# Reshaping a nanobody against YabP

The target was the sporulation protein YabP from Proteinivoraceae, possibly a single domain of it.

Target sequence: MSLEKQRENKEHKLVLTNQKKLEITGIEEVDSFNQEEIILVTFDNDLLAIKGEDLNVKNLSTDVGKVSIEGTVYEIIYAADKDSGKKGKGIIGKLFR

Starting nanobody: QVQLQESGGGLVQAGGSLRLSCAASGRGFSIKDMGWYRQAPGKERELVATISSGGSTNYADSVRGRFTIARDNAKNTVYLQMNSLNPEDTAVYYCNALVEELLGDDPTDYWGQGTQVTVSS

In silico complex, binder last:
């Protein structure tokens, strides 16, 4: 039963309700978050950027790979991390400023 | 059921430091992520920091570099070391734990009652 639940939670899903509530599964780590931008890494090492206004992370668990976000969502952007196992250009740009 | 008890809040001058603690008590559960949220007057509660059962940490951009979250799994206790405090850090701080009870239950969030942190200029 616990193994079955772990495997069920490996699936990556996004459920956006009314552009205001975003529930995400299949998240390996959270790179950064603030009221305008949330940067996530999926279990497949893809980068996922959520951009918006008044964003608030209502719940975050990397143990179960789930993020719940409220606010106004304007953009949901995937970027593949194919070149290095590092996060995408935006995140590398933040590190080097 | 699980009970969370925060301590360590108080009044501090800007530039100062505080250390918050939150202990989880109860039986028949495992604790997953633990974390700290805060709510300033007139604002919604916001995530400050989390720490997974394996020790992986996440911080809001507004506190990164100033706050440090740590946990002691043997004591089911999470800590928040807050350095370089400024008046914008003034809030009620809430402890959160994601708890998995025995046999098939979905994990459930538990919350403490909150501890006040006030940073004067």
């Amino acid at each position: 039963m616990s193994l079955e639940k772990q495997r069920e939670n490996k699936e990556h899903k996004l459920v956006l309700t009314n552009q205001k509530k975003l529930e995400i599964t299949g998240i390996e780590e959270v790179d950064s978050f603030n009221q305008e931008e949330i940067i996530l890494v999926t279990f497949d090492n893809d980068l996922l950027a959520i951009k918006g206004e008044d964003l608030n992370v209502k719940n975050l668990s990397t143990d179960v790979g789930k993020v719940s976000i409220e606010g106004t969502v304007y953009e949901i952007i995937y970027a593949a991390d194919k070149d290095s196992g590092k996060k995408g250009k935006g995140i590398i740009g933040k590190l080097f400023r | 059921q699980v009970q969370l008890q925060e301590s360590g809040g108080g009044l501090v001058q800007a530039g100062g430091s505080l250390r918050l603690s939150c202990a989880a008590s109860g039986r028949g559960f495992s604790i997953k992520d633990m974390g700290w949220y805060r709510q300033a007057p007139g604002k919604e509660r916001e995530l400050v920091a989390t720490i997974s059962s394996g020790g992986s940490t996440n911080y809001a951009d507004s506190v990164r570099g100033r706050f440090t979250i740590a946990r002691d799994n043997a004591k089911n206790t999470v800590y928040l070391q807050m350095n370089s405090l400024n008046p914008e850090d003034t809030a009620v701080y809430y402890c959160n734990a994601l708890v998995e009870e025995l046999l098939g239950d979905d994990p459930t969030d538990y919350w403490g009652q909150g501890t006040q942190v006030t940073v004067s200029s």

Residues are numbered sequentially along each chain, not by an antibody scheme. All structures and binding effects here were computed, and none was measured.

The nanobody engaged the target with both its framework and its binding loops. Framework Leu47 rested against target Phe33, Val57 and Leu60, while its Asp61 hydrogen-bonded to target Phe33 and Asn34, and its Glu44 formed a salt bridge with target Lys58. CDR1 and CDR2 gathered around target Ser61, Thr62 and Asp63, and CDR3 reached target Lys5, Asn59 and Val64. Each step was compared with the best design so far, called the working design.

## CDR2 and the middle of CDR3

Step 1 tried S52Y/G104Y, and computed binding went down sharply. In CDR2, Ser52 had only grazed target Thr62 and Asp63, while the backbone of CDR3's Gly104 had hydrogen-bonded to target Lys5. The variant had no reliable pose. Either large ring may have crowded a spot suited to a small residue.

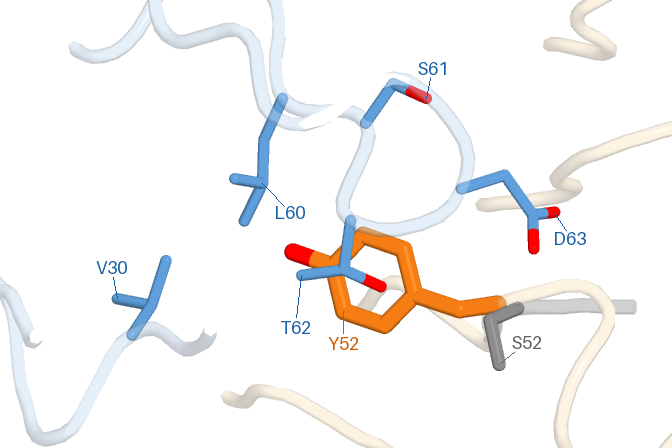
S52Y laid onto the earlier pose near target Ser61, Thr62 and Asp63, with the old side chain gray, the new one orange and target residues blue. Here and below, any dashes link polar atoms that lie close in one sampled model; the text goes by what most predictions agree on, which may be fewer bonds.

With N58Q/D106E in step 2, the modelled interaction got stronger. The longer Gln58 in CDR2 kept its predecessor's contacts with target Val30 and Leu60, reached Thr62, and hydrogen-bonded to the Val30 backbone. In CDR3, Glu106 lost the salt bridge Asp106 had made with target Lys5 and found no lasting partner. That suggests glutamine supplied the gain, though neither replacement was tested alone. Both entered the working design.

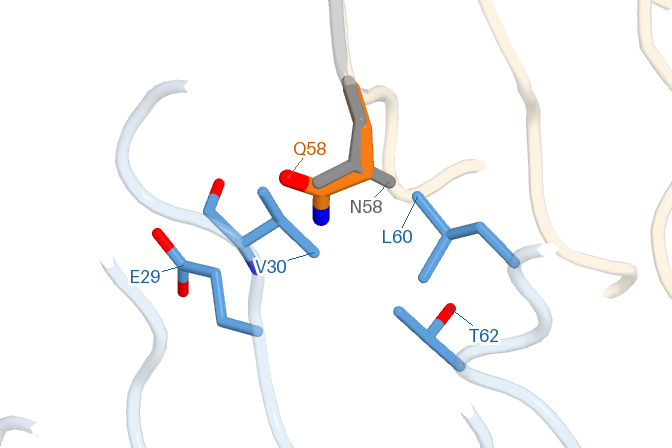
N58Q beside target Val30, Leu60 and Thr62.

## CDR1 and its CDR2 neighbors

Step 3, D33F/T50G, made the modelled interaction much weaker and left the pose uncertain. CDR1's Asp33 had hydrogen-bonded to target Ser61 and the backbone of Thr62 and Asp63, which a phenylalanine side chain cannot do. Glycine also removed the CDR2 side chain that had brushed target Leu60.

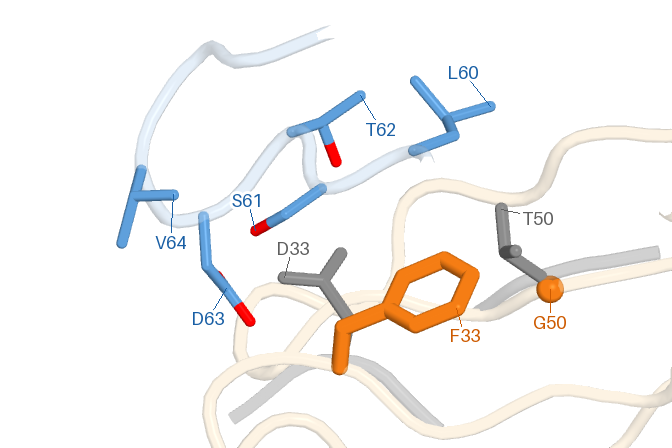
D33F/T50G laid onto the earlier pose, with target Leu60 through Val64.

After K32N/Q58N in step 4, computed binding fell steeply, and no dependable arrangement emerged. CDR1's Lys32 had lain against target Asp63, where a positive charge was plausibly welcome. Restoring Asn58 also gave up glutamine's reach toward the target's Val30 backbone, although the starting design had docked with asparagine there.

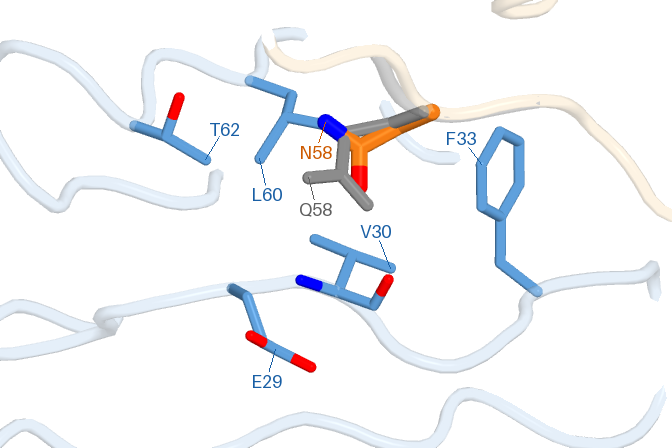
Q58N near target Val30, Leu60 and Thr62.

Step 5 combined K32N/E101D, and the modelled interaction became far weaker, again without a trustworthy pose. CDR3's Glu101 had held no lasting contact, so suspicion fell on the replacement shared with step 4. Lys32 may have offset the repulsion between binder Asp33 and target Asp63.

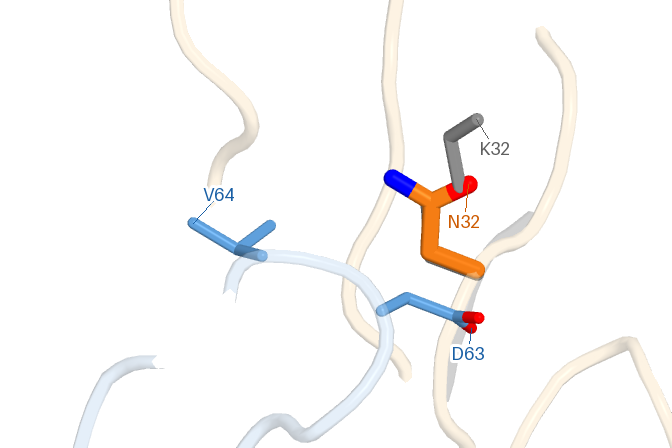
K32N next to target Asp63 and Val64.

D33G/G54S followed in step 6, and computed binding dropped a long way. The complex could not be placed with confidence. Glycine stripped away Asp33's hydrogen-bonding side chain, while serine added a little bulk where CDR2's Gly54 had skimmed target Asp63.

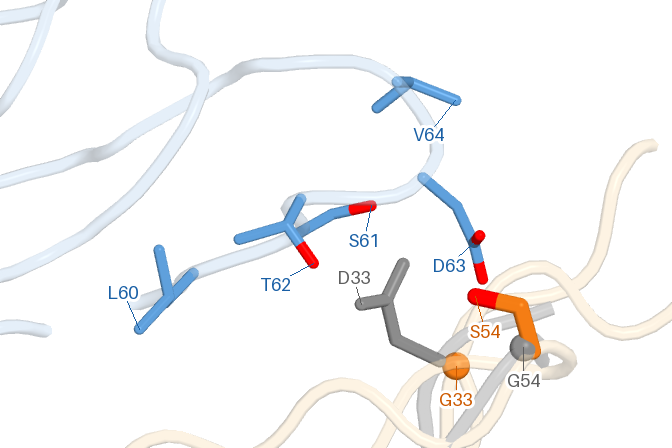
D33G/G54S overlaid on the earlier pose, alongside target Leu60 through Val64.

## The target's Asn59 to Val64 stretch

In step 7, L98H/E100D made the modelled interaction weaker. CDR3's Leu98 had rested on target Val64, whereas histidine lay against Ser61 and hydrogen-bonded to Asn59. The shorter Asp100 lost a faint contact with target Leu3 and Gln6, and binder Gln58 slipped off target Thr62. The new hydrogen bond apparently did not repay these losses.

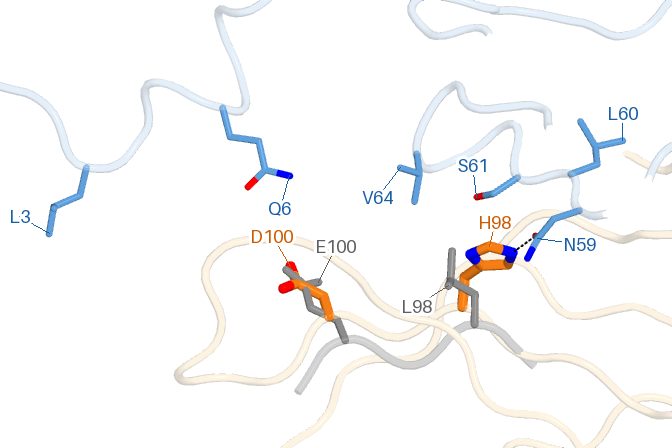
L98H/E100D with target Leu3, Gln6, Asn59, Ser61 and Val64.

Step 8 brought D33L/S52R, and computed binding went far down, with no credible pose. Leucine is close to aspartate in size but cannot reproduce its side-chain hydrogen bonds. Arginine might have complemented target Asp63, yet it was a much larger occupant of Ser52's place.

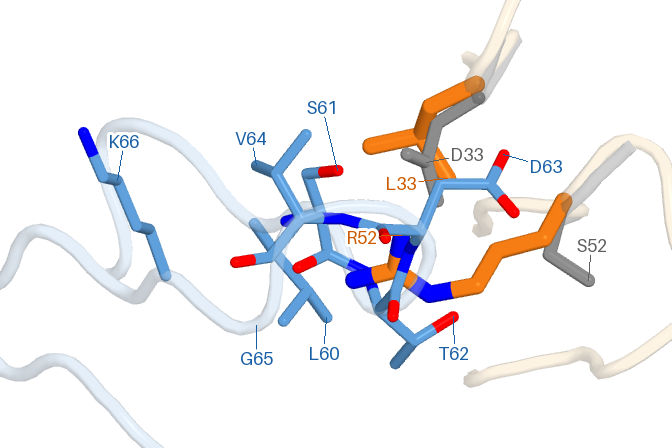
D33L/S52R laid onto the earlier pose beside target Leu60 through Lys66.

D33Q/P107V, in step 9, left the modelled interaction much weaker and the docking unresolved. Glutamine can hydrogen-bond, but it is longer than Asp33 and uncharged. Valine meanwhile removed a proline that had lightly touched target Gln6 and Val64 and may have shaped CDR3.

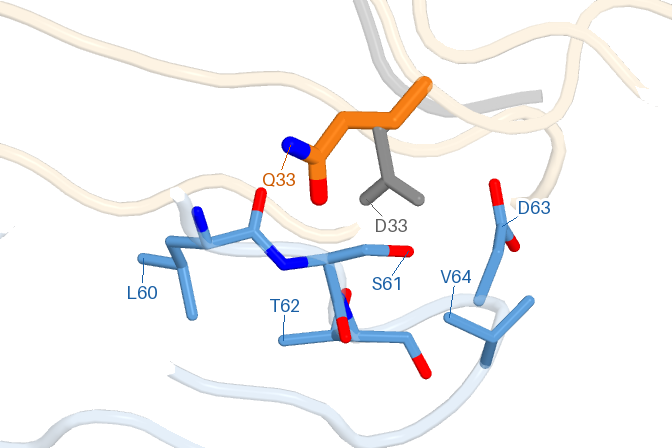
D33Q superimposed on the earlier pose near target Ser61, Thr62 and Asp63.

For D33E/E100Y in step 10, computed binding declined heavily and no firm pose was found. Glutamate kept the charge and added just one carbon, hinting that Asp33's exact reach mattered. Still, the bulky tyrosine replacing Glu100, near target Leu3 and Gln6, could have contributed.

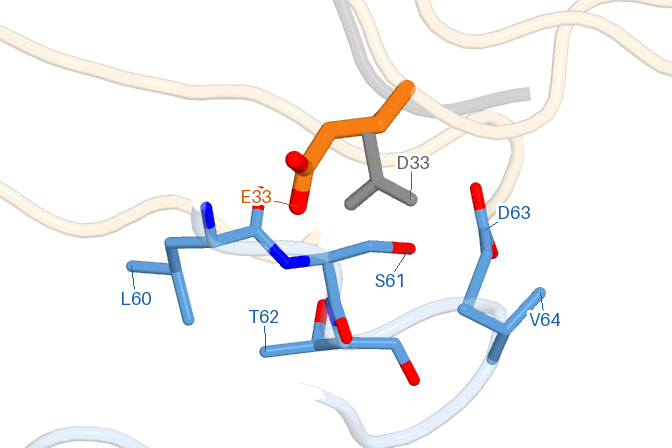
D33E laid onto the earlier pose, facing target Ser61, Thr62 and Asp63.

## Along CDR3

Step 11 introduced L98A/D105S, and the modelled interaction got far weaker, with the nanobody's placement in doubt. Alanine removed most of the nonpolar side chain that had met target Val64. Asp105 had only brushed target Ser2, making Leu98 the likelier loss.

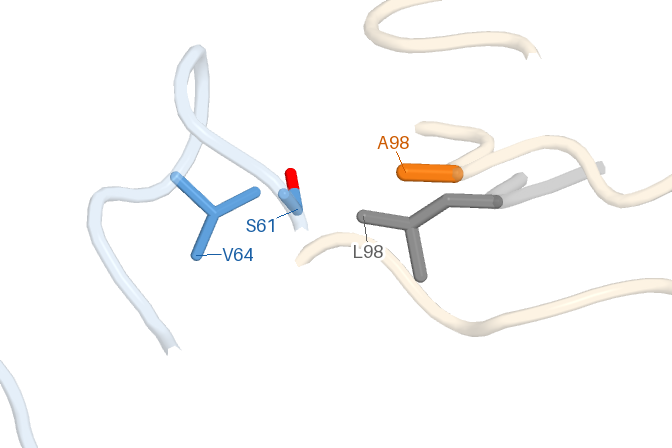
L98A near target Ser61 and Val64.

With Y59W/D105N in step 12, computed binding went down markedly and no convincing pose remained. CDR2's Tyr59 had scarcely met target Phe33, and Asp105's contact with target Ser2 had been equally faint. These contacts did not explain so large a drop.

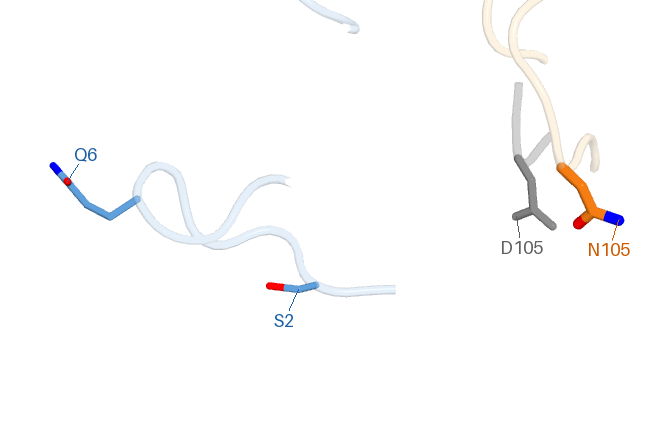
D105N with target Ser2 and Gln6.

Step 13 tested L98P/D109E, and the modelled interaction weakened greatly, leaving no settled pose. Proline replaced the leucine lying on target Val64 and, lacking a backbone NH, may have distorted the base of CDR3. Glutamate lengthened Asp109, which by then only grazed target Asn59.

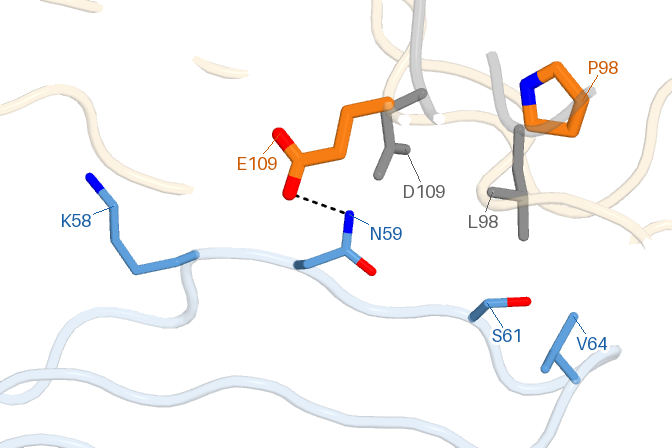
L98P/D109E beside target Lys58, Asn59, Ser61 and Val64.

E106W/D109Q came in step 14, and computed binding went up substantially. Where Glu106 had lacked a stable partner, tryptophan lay across target Glu23, Lys66, Val67 and Ser68. Its broad ring probably suited this strand surface, since even charged side chains offer nonpolar stems to pack against. Gln109 made fuller contact with target Asn59.

Elsewhere, binder Tyr37 gained a hydrogen bond to the target's Lys58 backbone. Binder Glu44 gained one to target Asn56 and no longer sat near the like-charged target Glu70, while Leu98 shifted from target Val64 to Ser61. The credit could not be divided, and both replacements joined the working design.

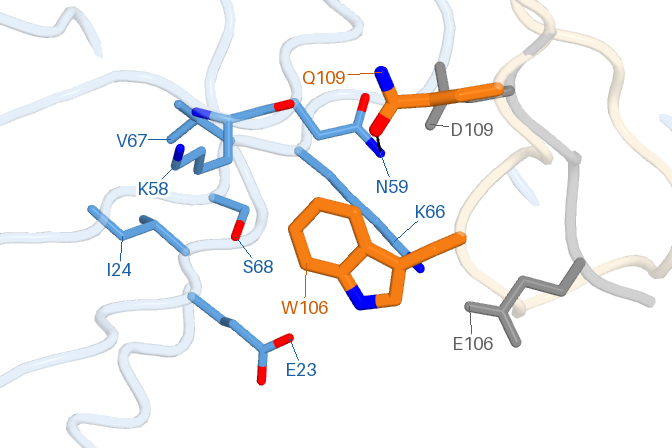
E106W/D109Q with target Glu23, Asn59, Lys66, Val67 and Ser68, the old binder laid onto the new pose.

In step 15, L98S/G104D made the modelled interaction much weaker. Ser98 merely skimmed target Leu60 in place of leucine's contact with Ser61. Asp104 lost the backbone hydrogen bond that glycine had by now formed with target Lys66. Binder Gln58 also lost its hold on target Val30, Leu60 and Thr62, suggesting a wider disturbance.

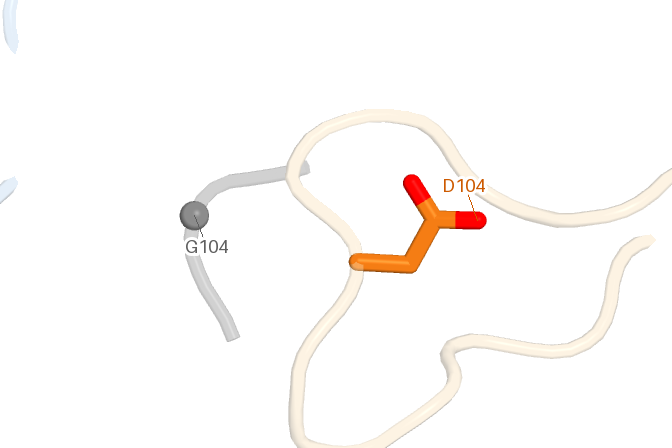
G104D with the old binder laid onto the new pose and no target residue close enough to draw.

Step 16 tried G54N/G104N, and computed binding stayed about level. Asn54 grazed target Asp63 just as glycine had, while Asn104 gave up the bond to target Lys66. That bond therefore seemed dispensable, so step 15's drop more likely reflected Ser98 or the added charge. The working design was kept.

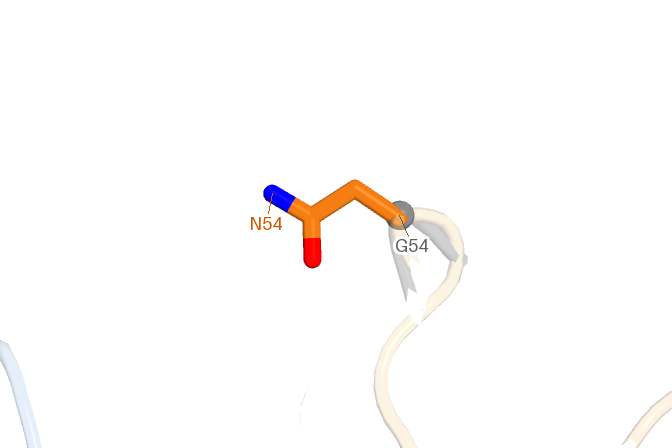
G54N, with no target residue near enough to be drawn.

## The resulting interface

The best design came from step 14 and carried N58Q/D106W/D109Q relative to the start. Its pose was confidently modelled, and its predicted binding was far stronger.

Final nanobody: QVQLQESGGGLVQAGGSLRLSCAASGRGFSIKDMGWYRQAPGKERELVATISSGGSTQYADSVRGRFTIARDNAKNTVYLQMNSLNPEDTAVYYCNALVEELLGDWPTQYWGQGTQVTVSS

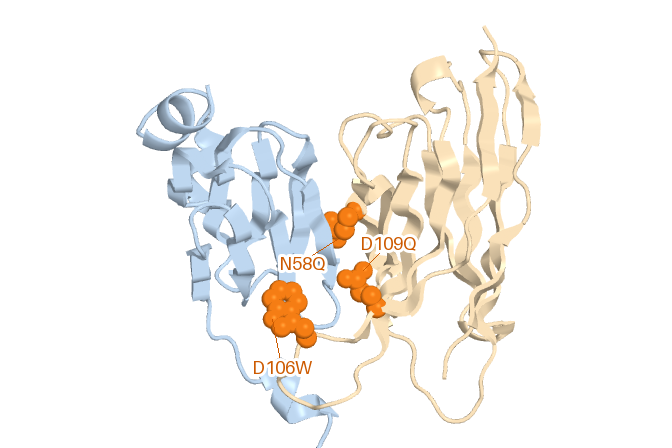
The final complex, with the target pale blue, the binder pale orange and side chains that differ from the start as orange spheres.

The predictions favored a binder that covered the target's Val30 to Asn34 and Asn56 to Ser68 stretches. Framework Leu47 supplied nonpolar packing on target Phe33, Val57 and Leu60, with binder Tyr37, Glu44 and Asp61 hydrogen-bonding nearby. Around target Ser61 to Asp63, the preferred binder residues were a short, hydrogen-bonding Asp33, a positive Lys32 and a nonpolar Leu98. The gains came with glutamine at binder position 58 reaching the target's Val30 backbone, a broad aromatic at 106 over target Glu23 and Lys66 to Ser68, and a neutral amide at 109 against target Asn59.

Computed binding went down whenever binder Lys32, Asp33 or Leu98 was replaced, or a bulky residue took position 52. Those changes look best avoided, although each was only ever tested alongside a second replacement.